Engineer: A tyrosine on one of the target's helices lies at the edge of a largely hydrophobic site. The target is a Bet v I/Major latex protein domain-containing protein from Cucurbitaceae, and the design is a 93-residue minibinder.

Target: MAQIAKISEQLQLKSSAHKFYDFFTNKMDSLIQMFPHIFTSYKILEGNGFAHASVIHIKYNIGGPAEMKERLAFDDANKSIAFEVFEGDLLRDFEVFKMKMQVNNEKGSNGSLVNWSIEFVKANEDVAAPHQYLTIAAQTSKTLDDYLCNN

Starting binder: SPKTPAEFREELEELQESLSELVEKIDSGDTSPEDLHDEAAELFDELNDFREDLERDSKGDAESRKIAREFRQLVFNFILAAITIFFLLLAAQ

In silico complex, binder last:
């Protein structure tokens, strides 16, 4: 029996939603390319880079060789990005795996609030919920925010 | 000959120390972002060597499963360090 589940994590940022969204969307492919030992292949199968409606194929070696294909959906007006994994090693554990980032300005301040969520369906009941991916996303967001505040 | 759990335990502890030293260098600010990146690449190669040995030689006993769990946590912590180094490199430009 497949039941869709959702986990999420929020992080308060000192930088604006625009600044965070713009850096995250424009520089993510640079991050991937700086660590070729981890990300052994990065290809745009459809679309124009790390952008709306693109399909990307990533091969990576984190605790073993793995790969995935994902569809990207950017909503610039609402400053959200969805990452839908439709092929790869993650799908041995998850029948559905879709990650979403949403960043919004905080009223009455110059800062923002980022929400990361994962919608998923476990392949079986022994699979753990994917909290580690939220931890990585949250820590990346904190480090980016620190960078944006000092540069 | 296959590595024993005791040999894997010793090597895992050495890798944990190597990551701890890398993180200390990141926090101190005394090492250039470029040197940090090179050191991270070397550690990543060692992590991959350990993973390959574990896949080949691990017997699935209780100690080996514990070592594998601790190794997965070490890889996770390495990823966090690598992200930090990326932003240091970007800031140095």
């Amino acid at each position: 029996m497949a039941q869709i589940a959702k986990i999420s994590e929020q992080l308060q940022l000192k930088s604006s939603a625009h600044k965070f969204y713009d850096f995250f969307t424009n520089k993510m492919d640079s991050l991937i390319q700086m660590f070729p030992h981890i990300f052994t292949s990065y290809k745009i199968l459809e679309g124009n880079g790390f952008a709306h409606a693109s399909v990307i194929h990533i091969k990576y070696n984190i605790g073993g060789p793995a790969e995935m294909k994902e569809r990207l959906a950017f909503d610039d007006a609402n400053k959200s990005i969805a990452f839908e994994v439709f092929e790869g090693d993650l799908l041995r554990d998850f029948e559905v795996f879709k990650m979403k980032m949403q960043v919004n300005n905080e009223k009455g301040s110059n800062g923002s609030l980022v929400n990361w969520s994962i919608e998923f369906v476990k392949a079986n009941e022994d699979v753990a919920a994917p909290h580690q991916y939220l931890t990585i996303a949250a820590q990346t967001s904190k480090t980016l925010d620190d960078y944006l505040c000092n540069n | 000959s296959p590595k024993t759990p005791a040999e894997f335990r010793e090597e895992l502890e050495e890798l944990q120390e190597s990551l701890s030293e890398l993180v200390e260098k990141i926090d101190s600010g005394d090492t250039s972002p470029e040197d940090l990146h090179d050191e991270a690449a070397e550690l990543f190669d060692e992590l991959n060597d350990f993973r390959e040995d574990l896949e080949r030689d691990s017997k699935g006993d209780a100690e080996s499963r514990k070592i594998a769990r601790e190794f997965r946590q070490l890889v996770f912590n390495f990823i966090l360090a690598a992200i930090t180094i990326f932003f240091l490199l970007l800031a140095a430009q």

How do they meet?

Analyst: The binder's third helix lies against target side chains including Phe23, Phe35 and that tyrosine, Tyr147. Its second helix reaches the target's Met34 and the stretch from Asn61 to Gly64. The structures and the effect of every replacement are computed, not measured. Each trial is compared with the parent, the best design so far.

Engineer: The first trial is R72Q, at a third-helix arginine with no stable target contact. What happens?

Analyst: It is predicted to be tolerated, and the parent stays. Gln72 only grazes the target's Gln132, probably too lightly to matter.

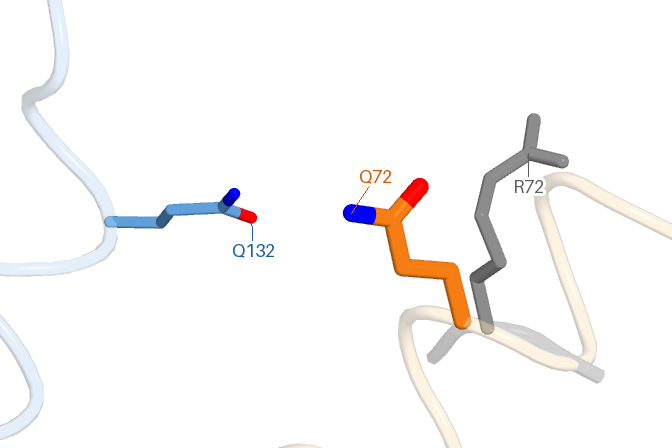
R72Q beside target Gln132, with the old side chain gray, the new one orange and the target's residues blue. The close-ups each come from a single predicted structure, whose polar contacts are dashed; the description keeps to bonds found in a majority of the models.

Engineer: And Q93F? The binder's terminal Gln93 brushes the target's Met34.

Analyst: Predicted affinity falls sharply. The binder can no longer be placed reliably, so there are no contacts to explain why.

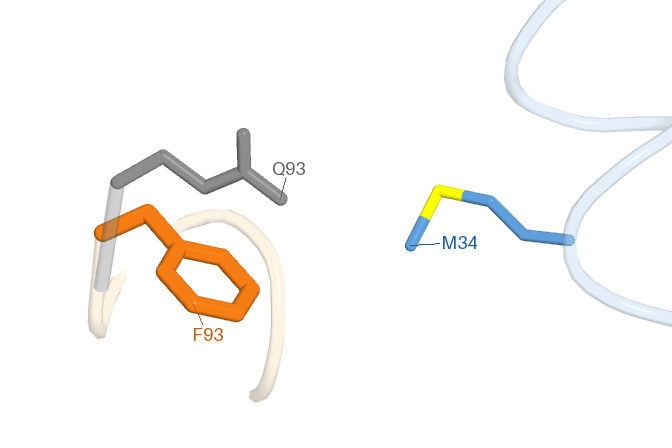
Q93F near target Met34.

Engineer: What about A41L+D45S in the second helix? Ala41 skims the target's His37, while Asp45 has no steady partner.

Analyst: Predicted affinity is about the same, so neither is kept. Leu41 rests against that histidine and binder Leu89 meets target Met34, but the extra contact seems to add little.

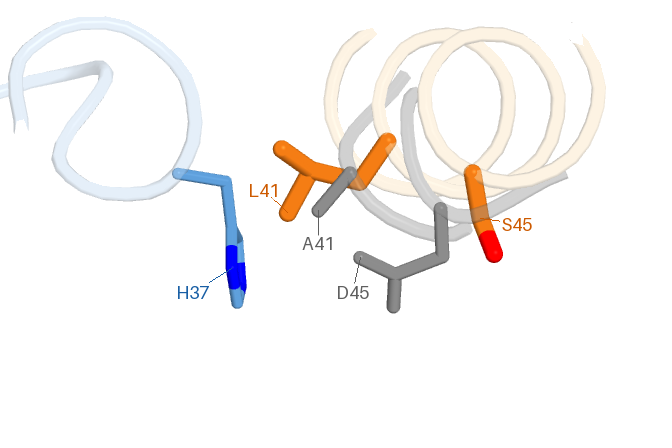
A41L+D45S with target His37.

Engineer: Binder Asn48 hydrogen-bonds to the target's Asn61. How does N48D fare?

Analyst: It brings a predicted gain and joins the parent. Asp48 keeps the bond, and its charged carboxylate may be a stronger acceptor. Binder Leu89 also meets target Met34, though that contact came without benefit in the previous trial.

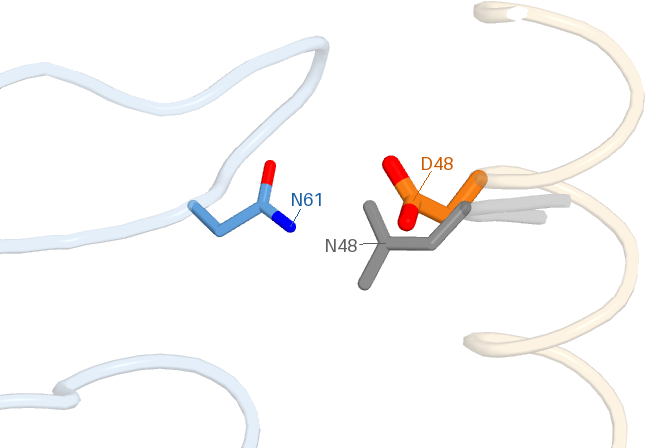
N48D beside target Asn61.

Engineer: Binder Phe86 nestles among the target's Phe23, Ser30, Leu31, Met34 and Phe35. What does F86W do?

Analyst: It is expected to reduce affinity. Trp86 keeps target Leu31 and Phe35 and reaches Phe39, but loses the others. The larger ring probably cannot settle into the same space.

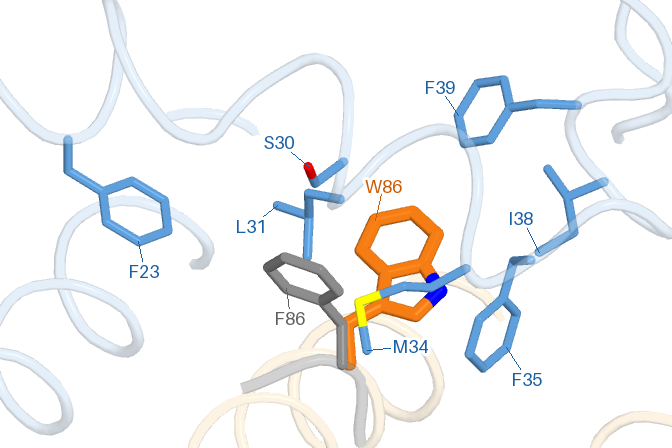
F86W among target Phe23, Leu31, Met34, Phe35 and Phe39.

Engineer: What about D48P, at the aspartate bonded to target Asn61?

Analyst: That gives a predicted loss. Pro48 touches Asn61 without the hydrogen bond, and although contacts appear elsewhere, binder His37 loses its bond to the backbone of target Met34. Proline may also distort the second helix.

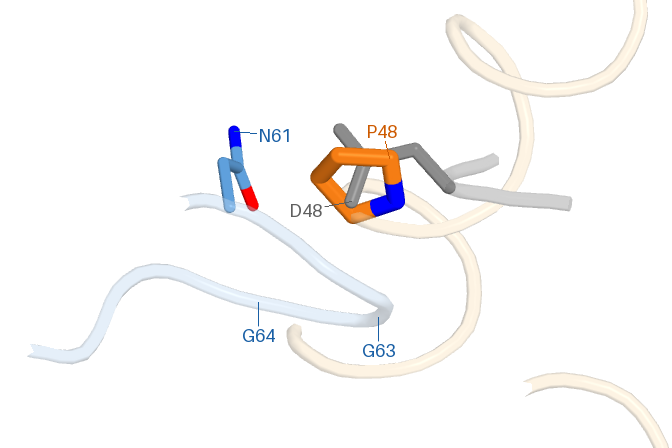
D48P with target Asn61, Gly63 and Gly64.

Engineer: Binder Arg51 lies along the target's Gly63 and Gly64. What follows from R51E?

Analyst: A large predicted loss. Glu51 touches only Gly63. Glycines leave the backbone exposed, and a long, positive arginine plausibly suits its carbonyl oxygens better than a shorter, negative glutamate.

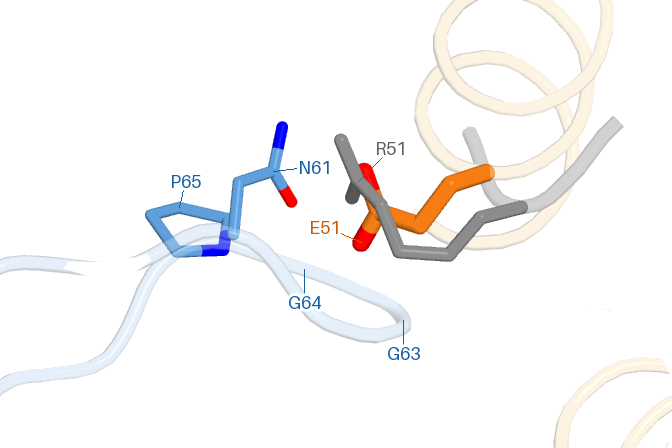
R51E near target Asn61, Gly63, Gly64 and Pro65.

Engineer: And Q93V, at the glutamine that brushes target Met34?

Analyst: Predicted affinity falls. Val93 makes no lasting target contact. Both hydrophobic replacements here suggest a preference for a polar chain end, though the contacts don't show why.

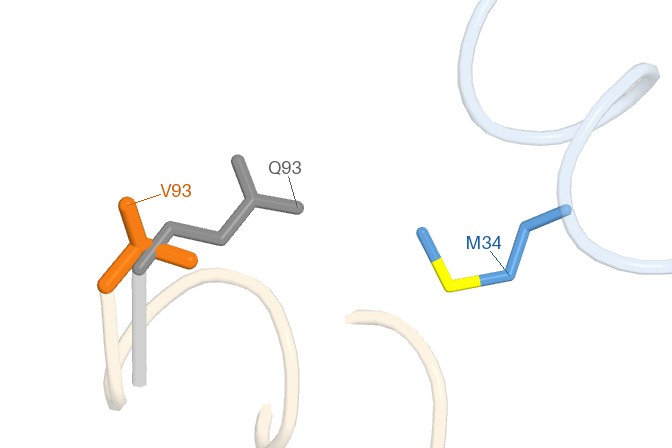
Q93V near target Met34.

Engineer: Binder Leu90 sits against the target's Phe23 and Tyr147. How does L90W do?

Analyst: It is predicted to be severely damaging. No dependable binding arrangement emerges, so it is only a guess that tryptophan is too bulky beside those two rings.

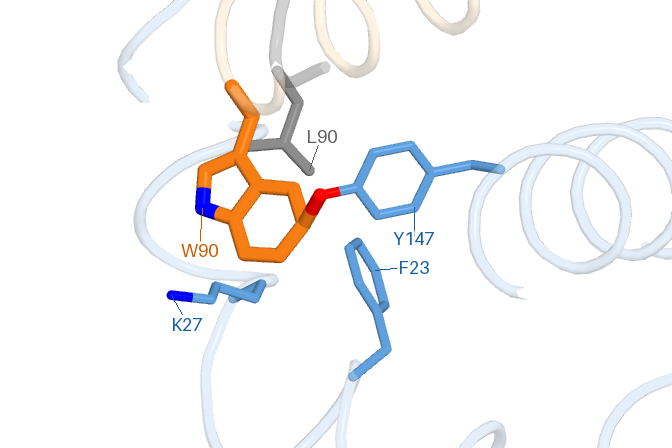
L90W with target Phe23, Lys27 and Tyr147.

Engineer: F71Y changes a third-helix phenylalanine without a steady target contact. What is the result?

Analyst: Predicted affinity rises, and this becomes the parent. Tyr71 just reaches the target's Gly63. Its hydroxyl may suit the exposed backbone there, but so faint a contact is a thin explanation.

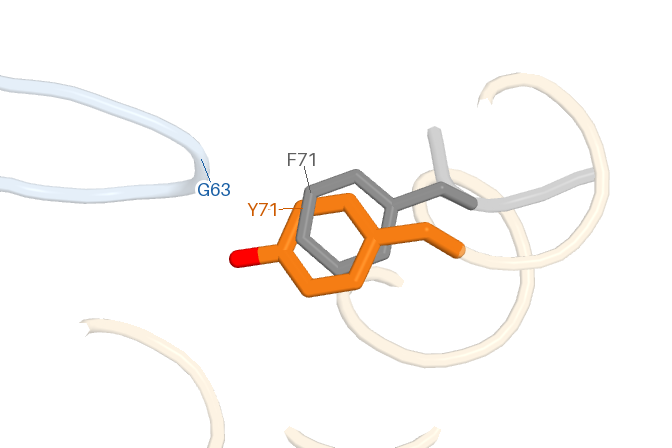
F71Y near target Gly63.

Engineer: What about Q16R+I79V? Gln16, in the first helix, is off the interface, and Ile79 leans on the target's Ile62.

Analyst: The pair is expected to enhance affinity, and both carry forward. Val79 still meets Ile62, Arg16 has no target partner, and binder Leu90 picks up target Met34. The smaller valine might let the helix settle closer, but neither replacement can be credited alone.

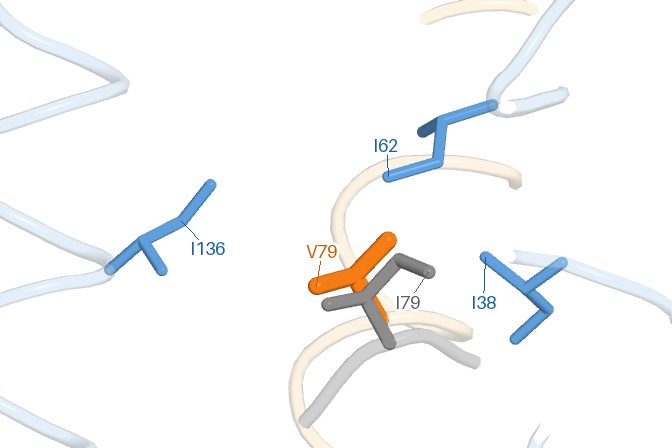
I79V among target Ile38, Ile62 and Ile136.

Engineer: And V75A+T84V? Binder Val75 rests on the target's Ile62 and Gly63, while Thr84 grazes target Thr143.

Analyst: Together they give a predicted loss. Ala75 hardly reaches its two partners, Val84 remains marginal, and several other contacts shift. Thinner packing at position 75 is a plausible cause, though it isn't isolated.

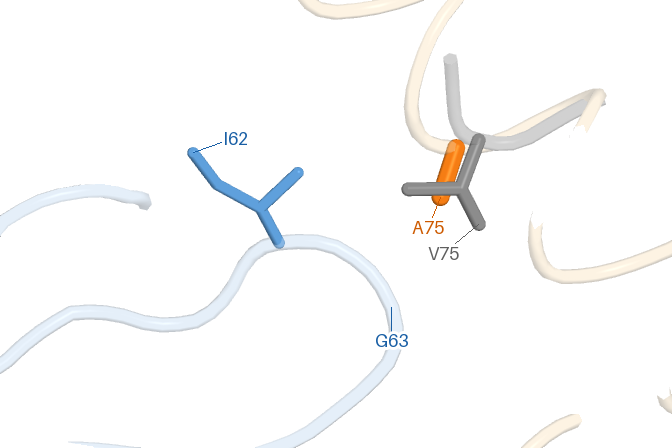
V75A beside target Ile62 and Gly63.

Engineer: Binder Asp49 has no regular partner on the target. Does D49S matter?

Analyst: Predicted affinity hardly moves, and the parent stays. Ser49 has no partner either, which is probably why.

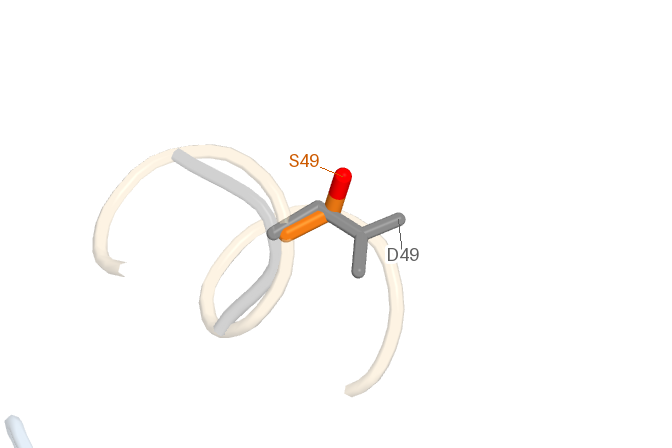
D49S, with no target residue close enough to draw.

Engineer: Binder Ile85 lightly touches the target's Phe35. What does I85Y do?

Analyst: Predicted affinity falls steeply. Tyr85 presses on Phe35, while binder His37 loses both that ring and its bond to target Met34, and binder Phe86 loses target Ser30. The tyrosine appears to make its contact by displacing better ones.

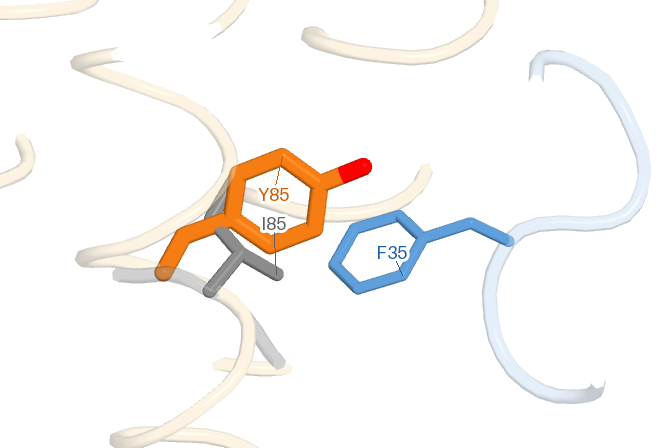
I85Y beside target Phe35.

Engineer: How about F76H+A82E? Binder Phe76 covers the target's Thr135 and Ile136, and Ala82 abuts target Phe35.

Analyst: The pair is predicted to be damaging. His76 keeps both partners, and Glu82 adds target Ile38 and a hydrogen bond to target His37. Binder Leu90 trades target Phe23 and Met34 for Lys27. Burying polar groups against hydrophobic surface may cost more than the bond returns, but either replacement could be responsible.

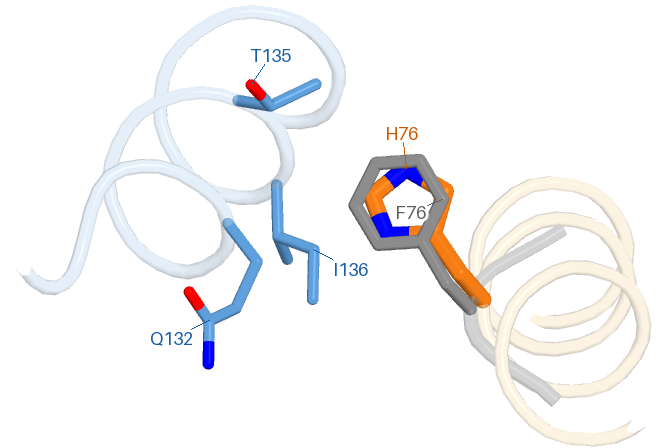
F76H with target Gln132, Thr135 and Ile136.

Engineer: And H37A+F87M? The binder's His37 bonds to the backbone of target Met34 and touches Phe35. Binder Phe87 contacts the target's Phe23, Thr143, Leu144 and Tyr147.

Analyst: These are expected to reduce affinity greatly. Ala37 loses touch with the target, whereas Met87 keeps the same neighbors. The missing histidine is the more visible suspect, yet flexible methionine may also fill the space less well than a ring.

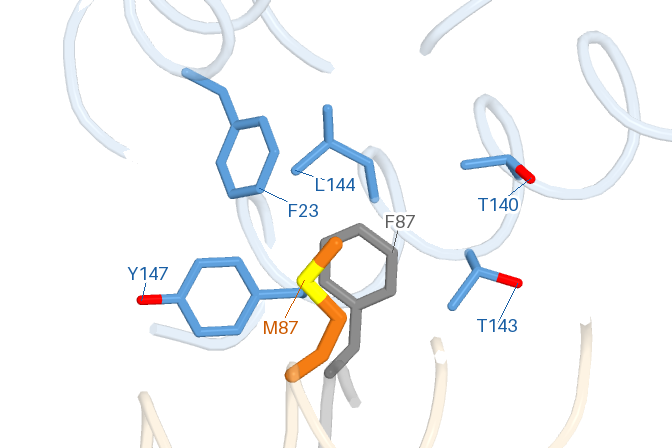
F87M among target Phe23, Thr143, Leu144 and Tyr147.

Engineer: What happens with A62K, at a binder alanine outside the interface?

Analyst: It is predicted to be tolerated, with no change of parent. Lys62 also stays clear of the target, so its charge presumably matters little.

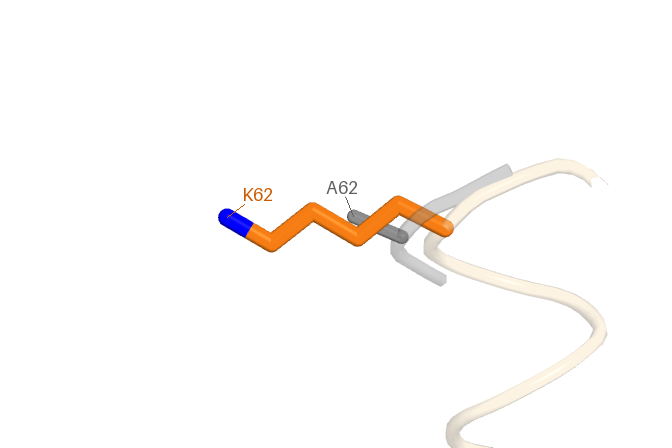
A62K, with no target residue near enough to show.

Engineer: And F86K, at the ring surrounded by target Phe23, Ser30, Leu31, Met34 and Phe35?

Analyst: The predicted loss is large. Lys86 bonds to the backbone of Met34 but retains only that residue and Phe35. Binder His37 loses its contacts, and binder Phe44 parts from target Ile38. A charged chain seems a poor substitute for a ring in this hydrophobic hollow.

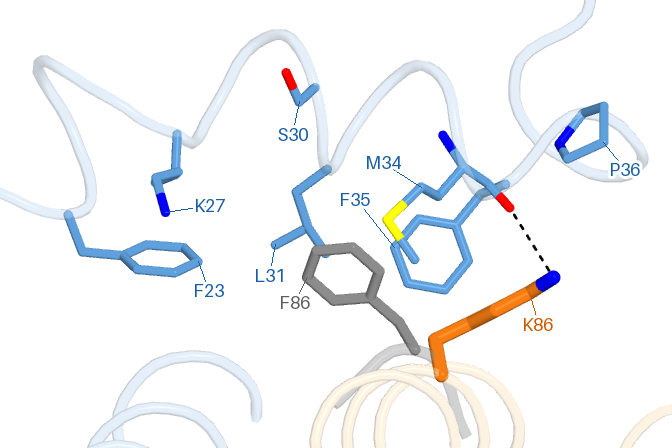
F86K among target Phe23, Ser30, Leu31, Met34 and Phe35.

Engineer: Which design comes out best overall?

Analyst: The one carrying Q16R+N48D+F71Y+I79V. It shows a large predicted gain over the start, and its interface is modelled with confidence.

Final binder: SPKTPAEFREELEELRESLSELVEKIDSGDTSPEDLHDEAAELFDELDDFREDLERDSKGDAESRKIAREYRQLVFNFVLAAITIFFLLLAAQ

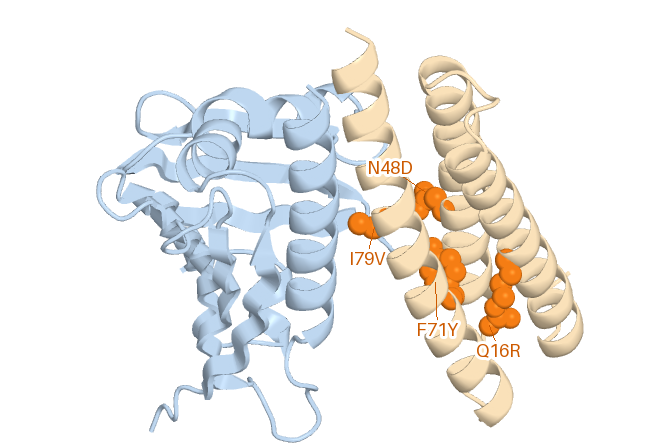
The final complex, with the target pale blue, the binder pale orange and the side chains that differ from the start as orange spheres.

Engineer: So what does this target want from a binder?

Analyst: The predictions favor a closely fitted hydrophobic face on the third helix. Binder Phe86, Phe87 and Leu90 cover the patch formed by the target's Phe23, Met34, Phe35 and Tyr147. Phenylalanine is preferred over tryptophan or lysine at 86, and leucine over tryptophan at 90. Binder Val75 and Val79 meet target Ile62, Phe76 covers target Ile136, and a small Ala82 sits by target Phe35. The evidence for those four, and for Phe87, comes only from paired replacements.

On the second helix, the predictions favor polar side chains with specific partners: Asp48 bonded to target Asn61, Arg51 along the target's glycines, and probably His37 bonded to the backbone of target Met34. Tyrosine is also preferred to phenylalanine at binder position 71, at the rim.

They argue against extra bulk at binder positions 85, 86 and 90, lysine at 86, glutamate at 51, proline at 48 and a hydrophobic residue at 93. A new contact is no guarantee of a predicted gain, especially when it displaces existing ones.